Tuning a nanobody against a GIY-YIG domain protein

The target is a GIY-YIG domain-containing protein from Candidatus Kuenenbacteria, and the sequence used here may be just one domain of it. The binder, a nanobody, is modelled against a mostly helical site that mixes aromatic side chains with charged and polar ones.

Target sequence: MSYKVYLLKSELDNTYYIGYTGDIENRLEYHNNGKVKYTSKKKPWRLIGYEEYNKENEARWREYTLKHNANEHYKFIKKVAKI

Starting nanobody: QVQLQESGGGLVQPGGSLRLSCIASGRTSSIAAMGWFRQVPGKERTFVSGIIWNSGITYYVNSVKGRFTISRDRAKNTVYLQMNSLKPEDTAVYYCAALLSGDPETYWGQGTQVTVSS

Computed backbone of the complex, before any changes:
């Protein structure tokens, strides 16, 4: 159990990135080692927080929704970053 | 809270068509996305298709692209799944799913059986 829909913040330019993973510690290292094309140019990244899921398909569904619904994207950032 | 009620399942021959409907009630003004998952006995539910409620952007698992079409009627709080060119591997219980605005929880319907058999 433990899939996470997570929020990263770039320490380079303060932009945010949303993703999902079954292993948050390895995923953060993957981003910061430049292994994700979209995020590699803005490393290093800091983990801000996440929502937890028992099922991968629900995490993927949530992550997809957040990336394609701008209002939900914004609400997720506000909630997780406590702003 | 939102309540979801599916309909339109049944028995159909390979190559046939079915149209599923799902009506949402309760906090329907908060719907951010709706979609369809399916489950065969002994396996986990798997994603089939989804639609972003306000924009209408759709998403499909590769195995159903070109055969299934998701749509919605926001006035009726209803999502549809038109299933064409049905195959035996599409046999499953189909569940309606919803995400509400600001809420990470997935809400589920009761499911409707689709059986594709010669």
């Amino acid at each position: 159990m433990s899939y996470k829909v997570y929020l990263l913040k770039s320490e380079l330019d303060n932009t945010y990135y949303i993703g999902y993973t079954g292993d948050i510690e390895n995923r953060l290292e993957y981003h910061n080692n430049g292994k994700v094309k979209y995020t590699s140019k803005k490393k290093p990244w800091r983990l801000i927080g996440y929502e937890e899921y028992n099922k991968e398909n629900e995490a993927r569904w949530r992550e997809y929704t957040l990336k394609h619904n701008a209002n939900e994207h914004y609400k997720f950032i506000k909630k997780v970053a406590k702003i | 809270q939102v309540q979801l009620q599916e309909s339109g399942g049944g028995l159909v021959q390979p190559g046939g068509s079915l149209r599923l409907s799902c009506i949402a009630s309760g906090r329907t003004s908060s719907i951010a996305a709706m979609g369809w998952f399916r489950q065969v006995p002994g396996k986990e539910r798997t994603f089939v298709s989804g639609i972003i409620w306000n924009s209408g952007i759709t998403y499909y698992v590769n195995s159903v692209k070109g055969r299934f079409t998701i749509s919605r009627d926001r006035a009726k709080n209803t999502v549809y799944l038109q299933m064409n060119s049905l195959k035996p591997e599409d046999t499953a219980v189909y569940y309606c799913a919803a995400l509400l605005s600001g809420d990470p929880e997935t809400y589920w319907g009761q499911g409707t059986q689709v059986t594709v058999s010669s």

Residues are numbered sequentially along each chain, without an antibody numbering scheme. At the start, the binder's CDR1 loop reaches target W61, N69 and E72, CDR2 lies against target Y64 and its neighbours, and CDR3 spans target residues from E51 to K75. Framework residues meet target N57, E58 and W61.

All structures and outcomes here are computed predictions, untested by experiment. Each trial changes the parent, meaning the best design so far, and is compared with it.

Trial 1. The binder takes G35V in CDR1 and L99I in CDR3. G35 only grazes target W61, while L99 rests against target W61, R62 and T65. Predicted binding is greatly reduced, and the parent stays. The variant has no reliable placement on the target. Either beta-branched side chain might crowd W61, but their effects cannot be separated.

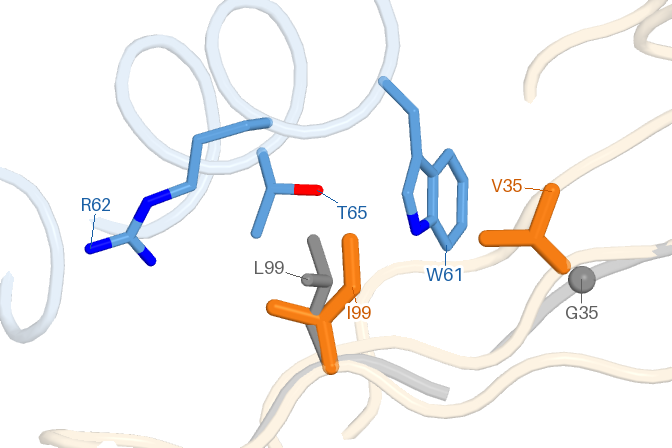
G35V and L99I overlaid on the parent's pose, with old side chains gray, new ones orange, and target W61, R62 and T65 blue. Dashes in these pictures mark polar contacts in a single prediction; only those that persist from model to model count as bonds in the text.

Trial 2. S101T and T106L both alter CDR3, where S101 hydrogen-bonds to target E72 and K75, and T106 brushes target E58 and W61. Together they are predicted to weaken binding severely and are dropped. No dependable pose emerges. Disturbed hydrogen bonds at binder position 101 are one possible cause, though the leucine may also contribute.

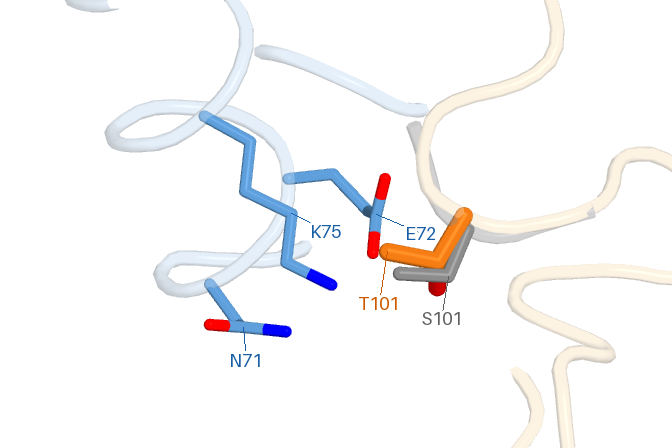
S101T overlaid on the parent's pose, beside target N71, E72 and K75.

Trial 3. L100D puts an acid in place of a CDR3 leucine that makes only glancing contact with target E72. The change is predicted to destabilize the complex greatly, so leucine stays. The variant cannot be placed with confidence. Repulsion from E72 is plausible, as is a role for leucine in shaping the loop.

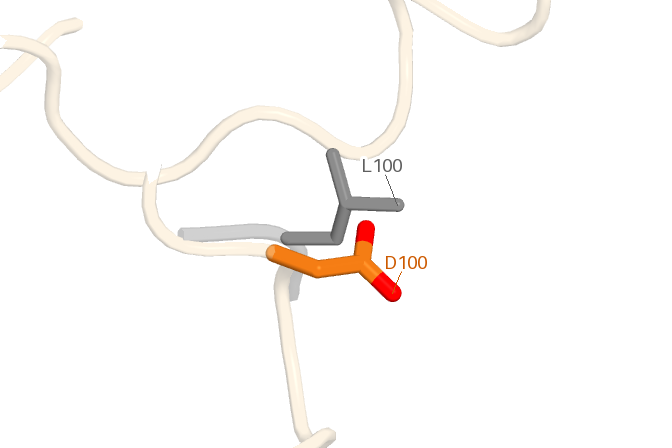
L100D on the binder, with no target residue near enough to be drawn.

Trial 4. S101I replaces the binder serine that hydrogen-bonds to target E72 and K75. Predicted binding falls steeply, and the parent stands. The new pose is uncertain, but isoleucine has no hydroxyl to offer these charged partners, and its bulk probably suits the spot poorly.

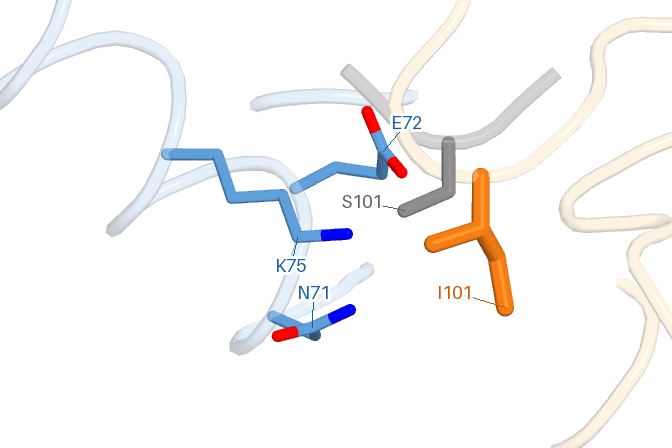
S101I with target N71, E72 and K75.

Trial 5. D103S removes a negative charge from CDR3, at a residue in faint contact with target R62. Predicted binding is improved, and this variant becomes the parent. S103 makes a backbone hydrogen bond to R62. An aspartate near an arginine looks attractive, but this one shows no salt bridge, and a small neutral residue may let the main chain settle closer.

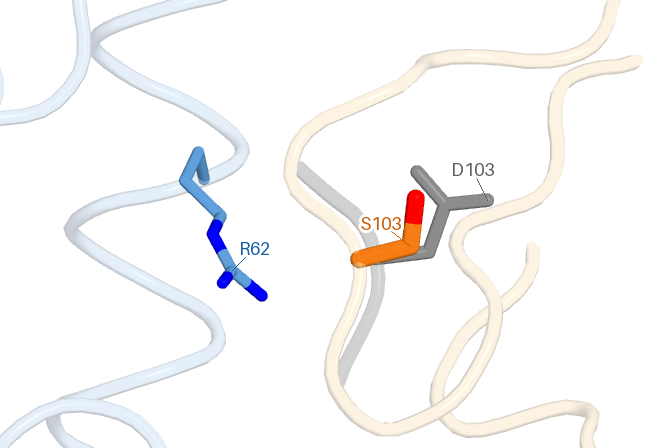
D103S beside target R62.

Trial 6. P104D changes a CDR3 proline that lies against target E51 and makes a backbone hydrogen bond to target Y53. It is predicted to weaken binding sharply and is discarded. There is no trustworthy pose to inspect, but a carboxylate here would probably be repelled by E51.

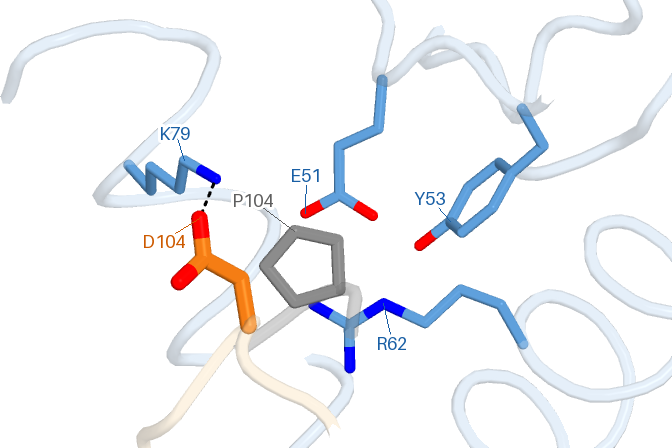
P104D among target E51, Y53, R62 and K79.

Trial 7. G35M adds a long, flexible side chain where the binder's glycine just reaches target W61. The complex is predicted to be strongly destabilized, so glycine remains. The variant finds no convincing position. Glycine's lack of a side chain may be what leaves room for the tryptophan ring.

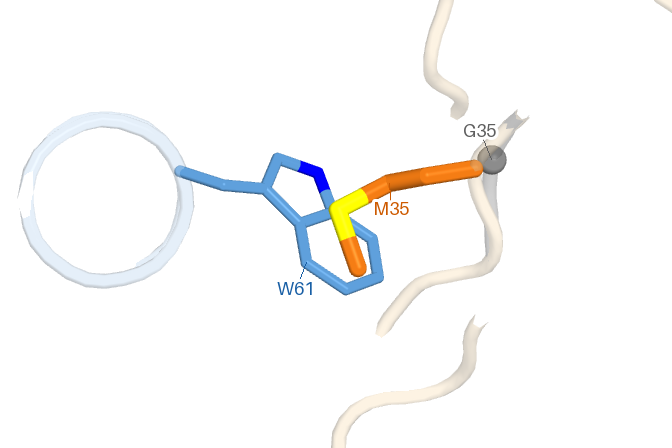
G35M overlaid on the parent's pose, next to target W61.

Trial 8. In CDR2, I52N exchanges a hydrophobic side chain for an amide of similar size. The parent's I52 nestles against target T65, H68 and N69. Predicted binding is much reduced, and the change is dropped. With the pose unresolved, the likely explanation is that asparagine cannot replace the nonpolar packing and is costly to remove from water.

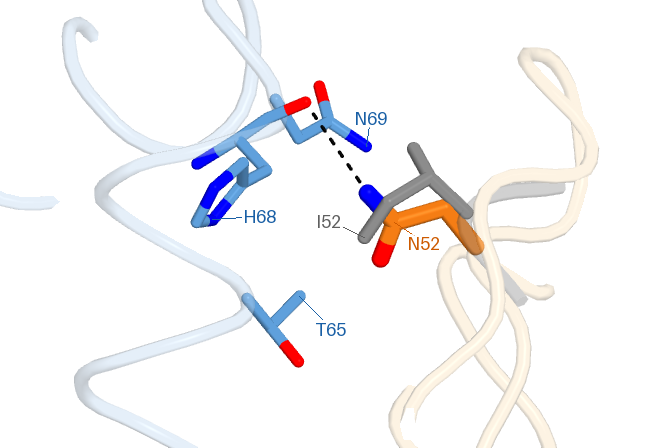
I52N with target T65, H68 and N69.

Trial 9. A33K in CDR1 is paired with L100D. Binder A33 lightly contacts target W61 and T65, and L100 skims target E72. The pair is predicted to weaken binding greatly, leaving the parent in place. No reliable pose results. Since L100D alone causes a large loss in trial 3, this says little about the lysine.

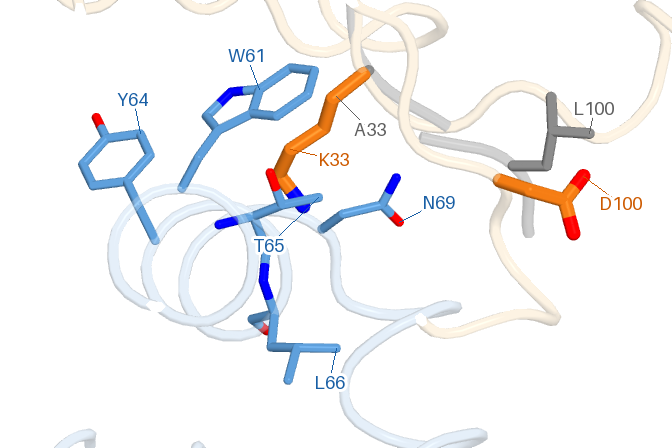
A33K and L100D overlaid on the parent's pose, with target W61, Y64, T65 and N69.

Trial 10. L99Q introduces an amide where the binder's leucine presses against target W61, R62 and T65. The change is predicted to strengthen binding and is carried forward alongside D103S. Q99 still lies against W61 and T65, and it adds a hydrogen bond to T65. Glutamine probably suits this mixed surface because its methylene groups pack while its tip meets a polar partner.

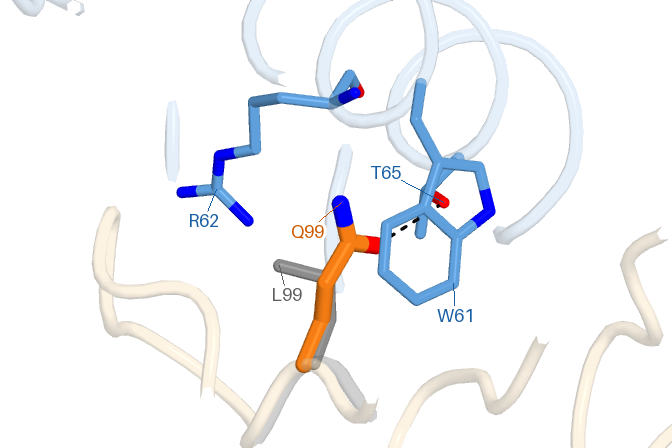
L99Q against target W61, R62 and T65.

Trial 11. Y59F removes the hydroxyl from a CDR2 tyrosine that, in this parent, hydrogen-bonds to target W61 and leans on both W61 and Y64. Predicted binding is reduced, so tyrosine stays. F59 keeps only the Y64 contact, although binder Q99 gains packing against target R62. The loss suggests that a polar partner for W61 is useful.

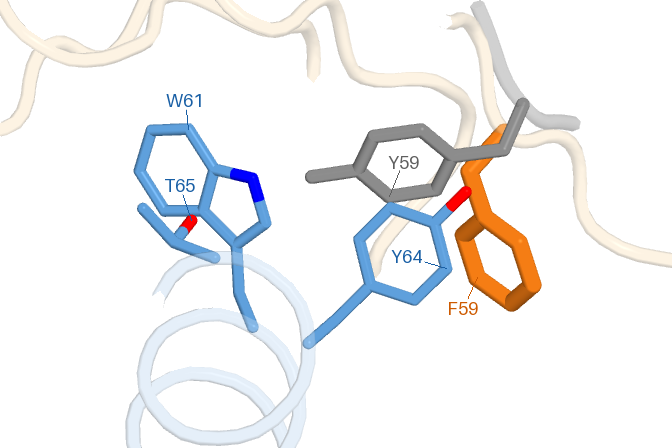
Y59F with target W61, Y64 and T65.

Trial 12. G35L and A97R enlarge two binder residues near target W61, which G35 grazes and A97, in CDR3, sits against. They are predicted to destabilize the complex severely, and neither is kept. The nanobody adopts a different pose: L35 brushes target E11 and P44, while R97 forms a salt bridge with E11 but lies near the like charge of target R46. The added bulk probably no longer fits around W61.

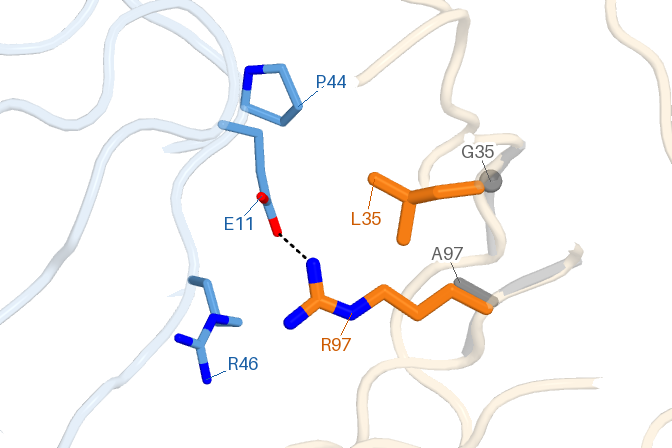
G35L and A97R with target E11, P44 and R46, the parent overlaid on the variant's pose.

Trial 13. Q99M substitutes a nonpolar side chain of similar length for the binder glutamine, which contacts target W61 and hydrogen-bonds to target T65. Binding is predicted to weaken, and glutamine is retained. M99 lies against target W61, R62 and T65 without that hydrogen bond. The bonds from binder Y59 to target W61 and binder T106 to target E58 also disappear, so the amide may support a wider polar arrangement.

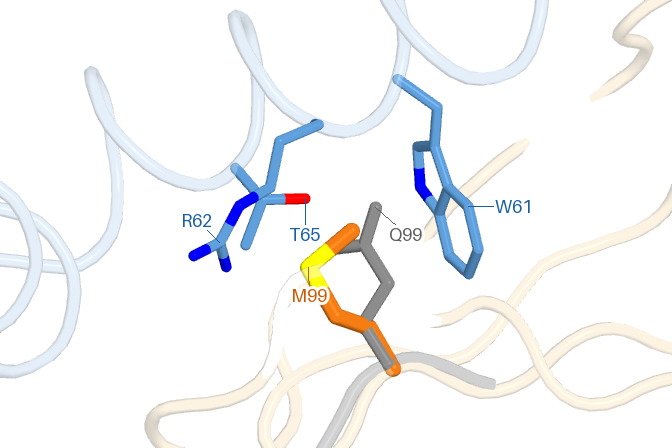
Q99M against target W61, R62 and T65.

Trial 14. P104Y places an aromatic ring where the binder's proline meets target E51 and bonds through its backbone to target Y53. Predicted binding is greatly reduced, and the parent stays. Y104 preserves both interactions and adds packing against Y53, so the contacts do not explain the loss. Fitting the large ring may strain the loop.

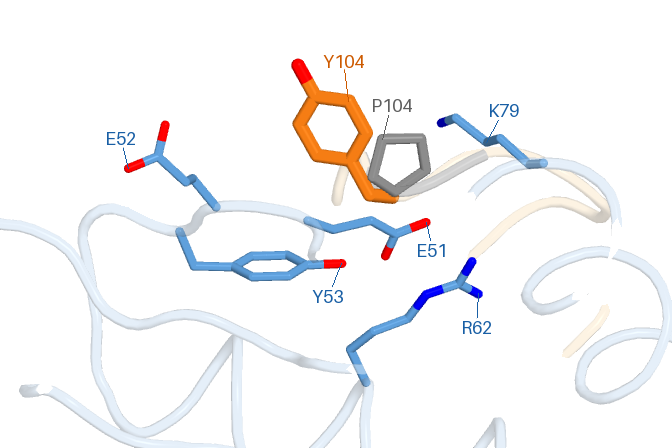
P104Y among target E51, E52, Y53, R62 and K79.

Trial 15. G50T in CDR2 comes with T106I in CDR3. G50 has no consistent target contact, while T106 hydrogen-bonds to target E58 and rests on E58 and W61. The pair is predicted to stabilize the complex, and both changes join the parent. T50 hydrogen-bonds to target W61 and packs against it and Y64, while I106 covers target Y53, E58 and W61. Binder F47 and Y59 give up their W61 contacts, but binder A33 gains packing with target T65, binder I52 gains it with target Y64, and binder Q99 bonds to the W61 backbone. A closer fit along the helix may explain the gain, though neither change can be credited alone.

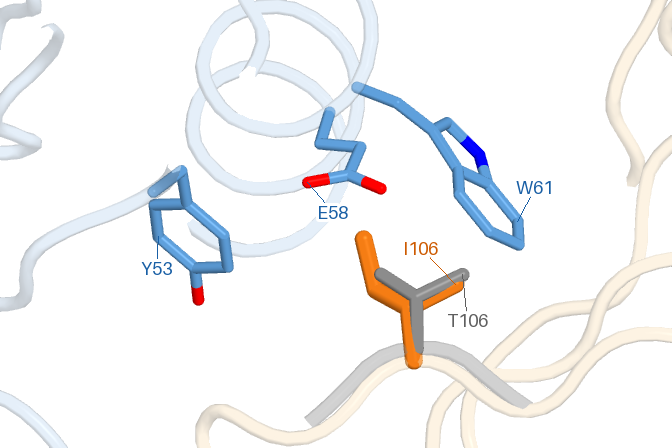
T106I with target Y53, E58 and W61.

Trial 16. P104A trims the binder proline that contacts target E51 and makes a backbone hydrogen bond to target Y53. Predicted binding is essentially unchanged, and the parent keeps proline. Alanine maintains both interactions. Taken with the aspartate and tyrosine results, this suggests that being small and uncharged matters more here than having proline's ring.

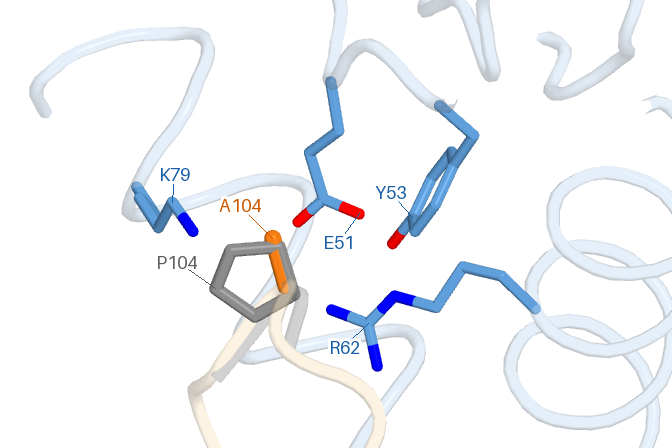
P104A among target E51, Y53, R62 and K79.

Trial 17. G102S and S103G swap neighbouring CDR3 residues whose backbones hydrogen-bond to target E72 and R62, respectively. The swap is predicted to weaken binding and is not adopted. The S102 backbone bonds to target K79 instead, G103 makes only faint contacts, and binder S101 loses its bond to target K75. New packing of binder A33 on target W61 and binder P104 on target Y53 apparently cannot make up for the rearranged hydrogen bonds.

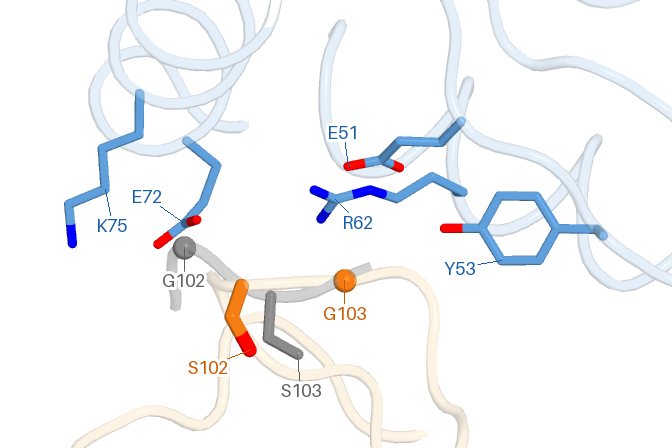
G102S and S103G with target E51, Y53, R62, E72 and K75.

Trial 18. Q99N shortens the binder side chain by one methylene. In this parent, Q99 lies against target W61, R62 and T65, hydrogen-bonding to R62, T65 and the W61 backbone. Predicted binding is reduced, so Q99 remains. N99 keeps only the packing against W61, and binder A33 loses its packing on T65. The shorter amide probably cannot reach its partners.

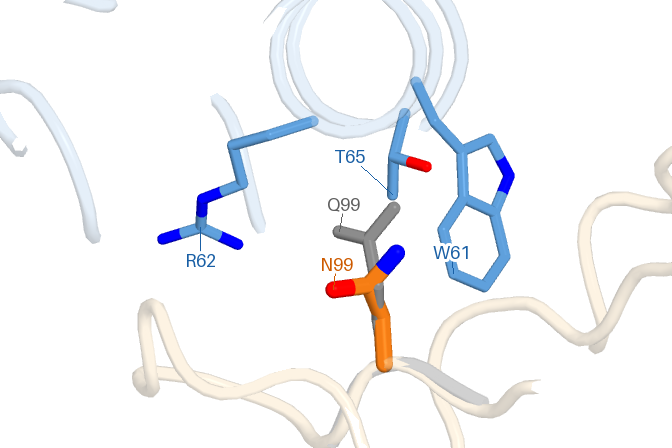
Q99N against target W61, R62 and T65.

Trial 19. A33I and L100I introduce isoleucine where binder A33 rests on target T65 and binder L100 skims target E72. Predicted binding stays about the same, and the parent is kept. I33 spreads across target W61, Y64 and T65, while I100 remains peripheral. Binder W108 gains a hydrogen bond to target E58, but binder I52 loses its T65 packing and binder Q99 its bond to the W61 backbone. The gains and losses may simply cancel.

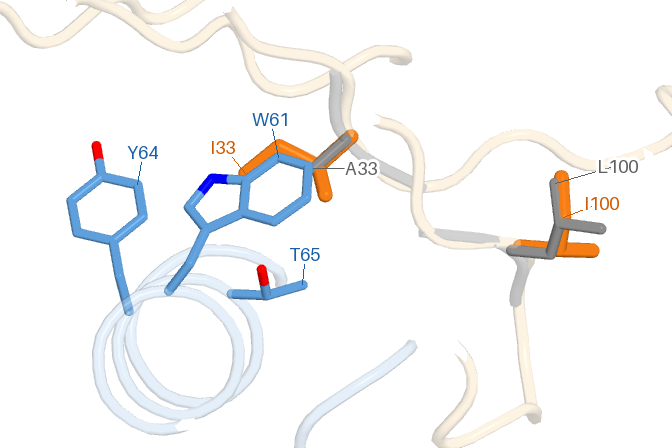
A33I and L100I with target W61, Y64 and T65.

The best design is the one from trial 15, carrying G50T, L99Q, D103S and T106I. Its predicted binding is greatly improved over the start, and its interface is modelled with confidence.

Final nanobody: QVQLQESGGGLVQPGGSLRLSCIASGRTSSIAAMGWFRQVPGKERTFVSTIIWNSGITYYVNSVKGRFTISRDRAKNTVYLQMNSLKPEDTAVYYCAAQLSGSPEIYWGQGTQVTVSS

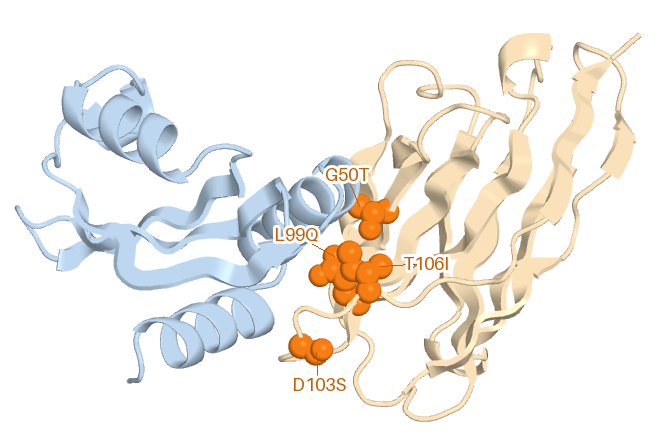
The whole final complex, with the target pale blue, the binder pale orange, and side chains that differ from the start as orange spheres.

The predictions favor a binder that surrounds target W61 with packing and well-placed hydrogen bonds. At binder position 99, glutamine appears to supply both reach and polarity, which leucine, methionine and asparagine do not combine. A small hydroxyl-bearing residue at 50 and a hydrophobic one at 106 are favored as a pair. Binder I52 provides nonpolar packing along target Y64, T65, H68 and N69, and binder Y59 sets an aromatic ring against Y64. Binder A32, F37, R45 and W108 also contact the target, though no trial tests them.

Along CDR3, the predictions favor small, uncharged residues: S101 to hydrogen-bond with target E72 and K75, G102 and S103 for backbone bonds to target E72 and R62, and proline or alanine at 104 beside target E51 and Y53. They argue against aspartate at binder positions 100 and 104, both near target glutamates, against bulk at 101 or 104, and against an amide at 52. Every variant that enlarges binder G35, alone or with another change, is predicted to bind far more weakly, so the space beside target W61 seems best left open.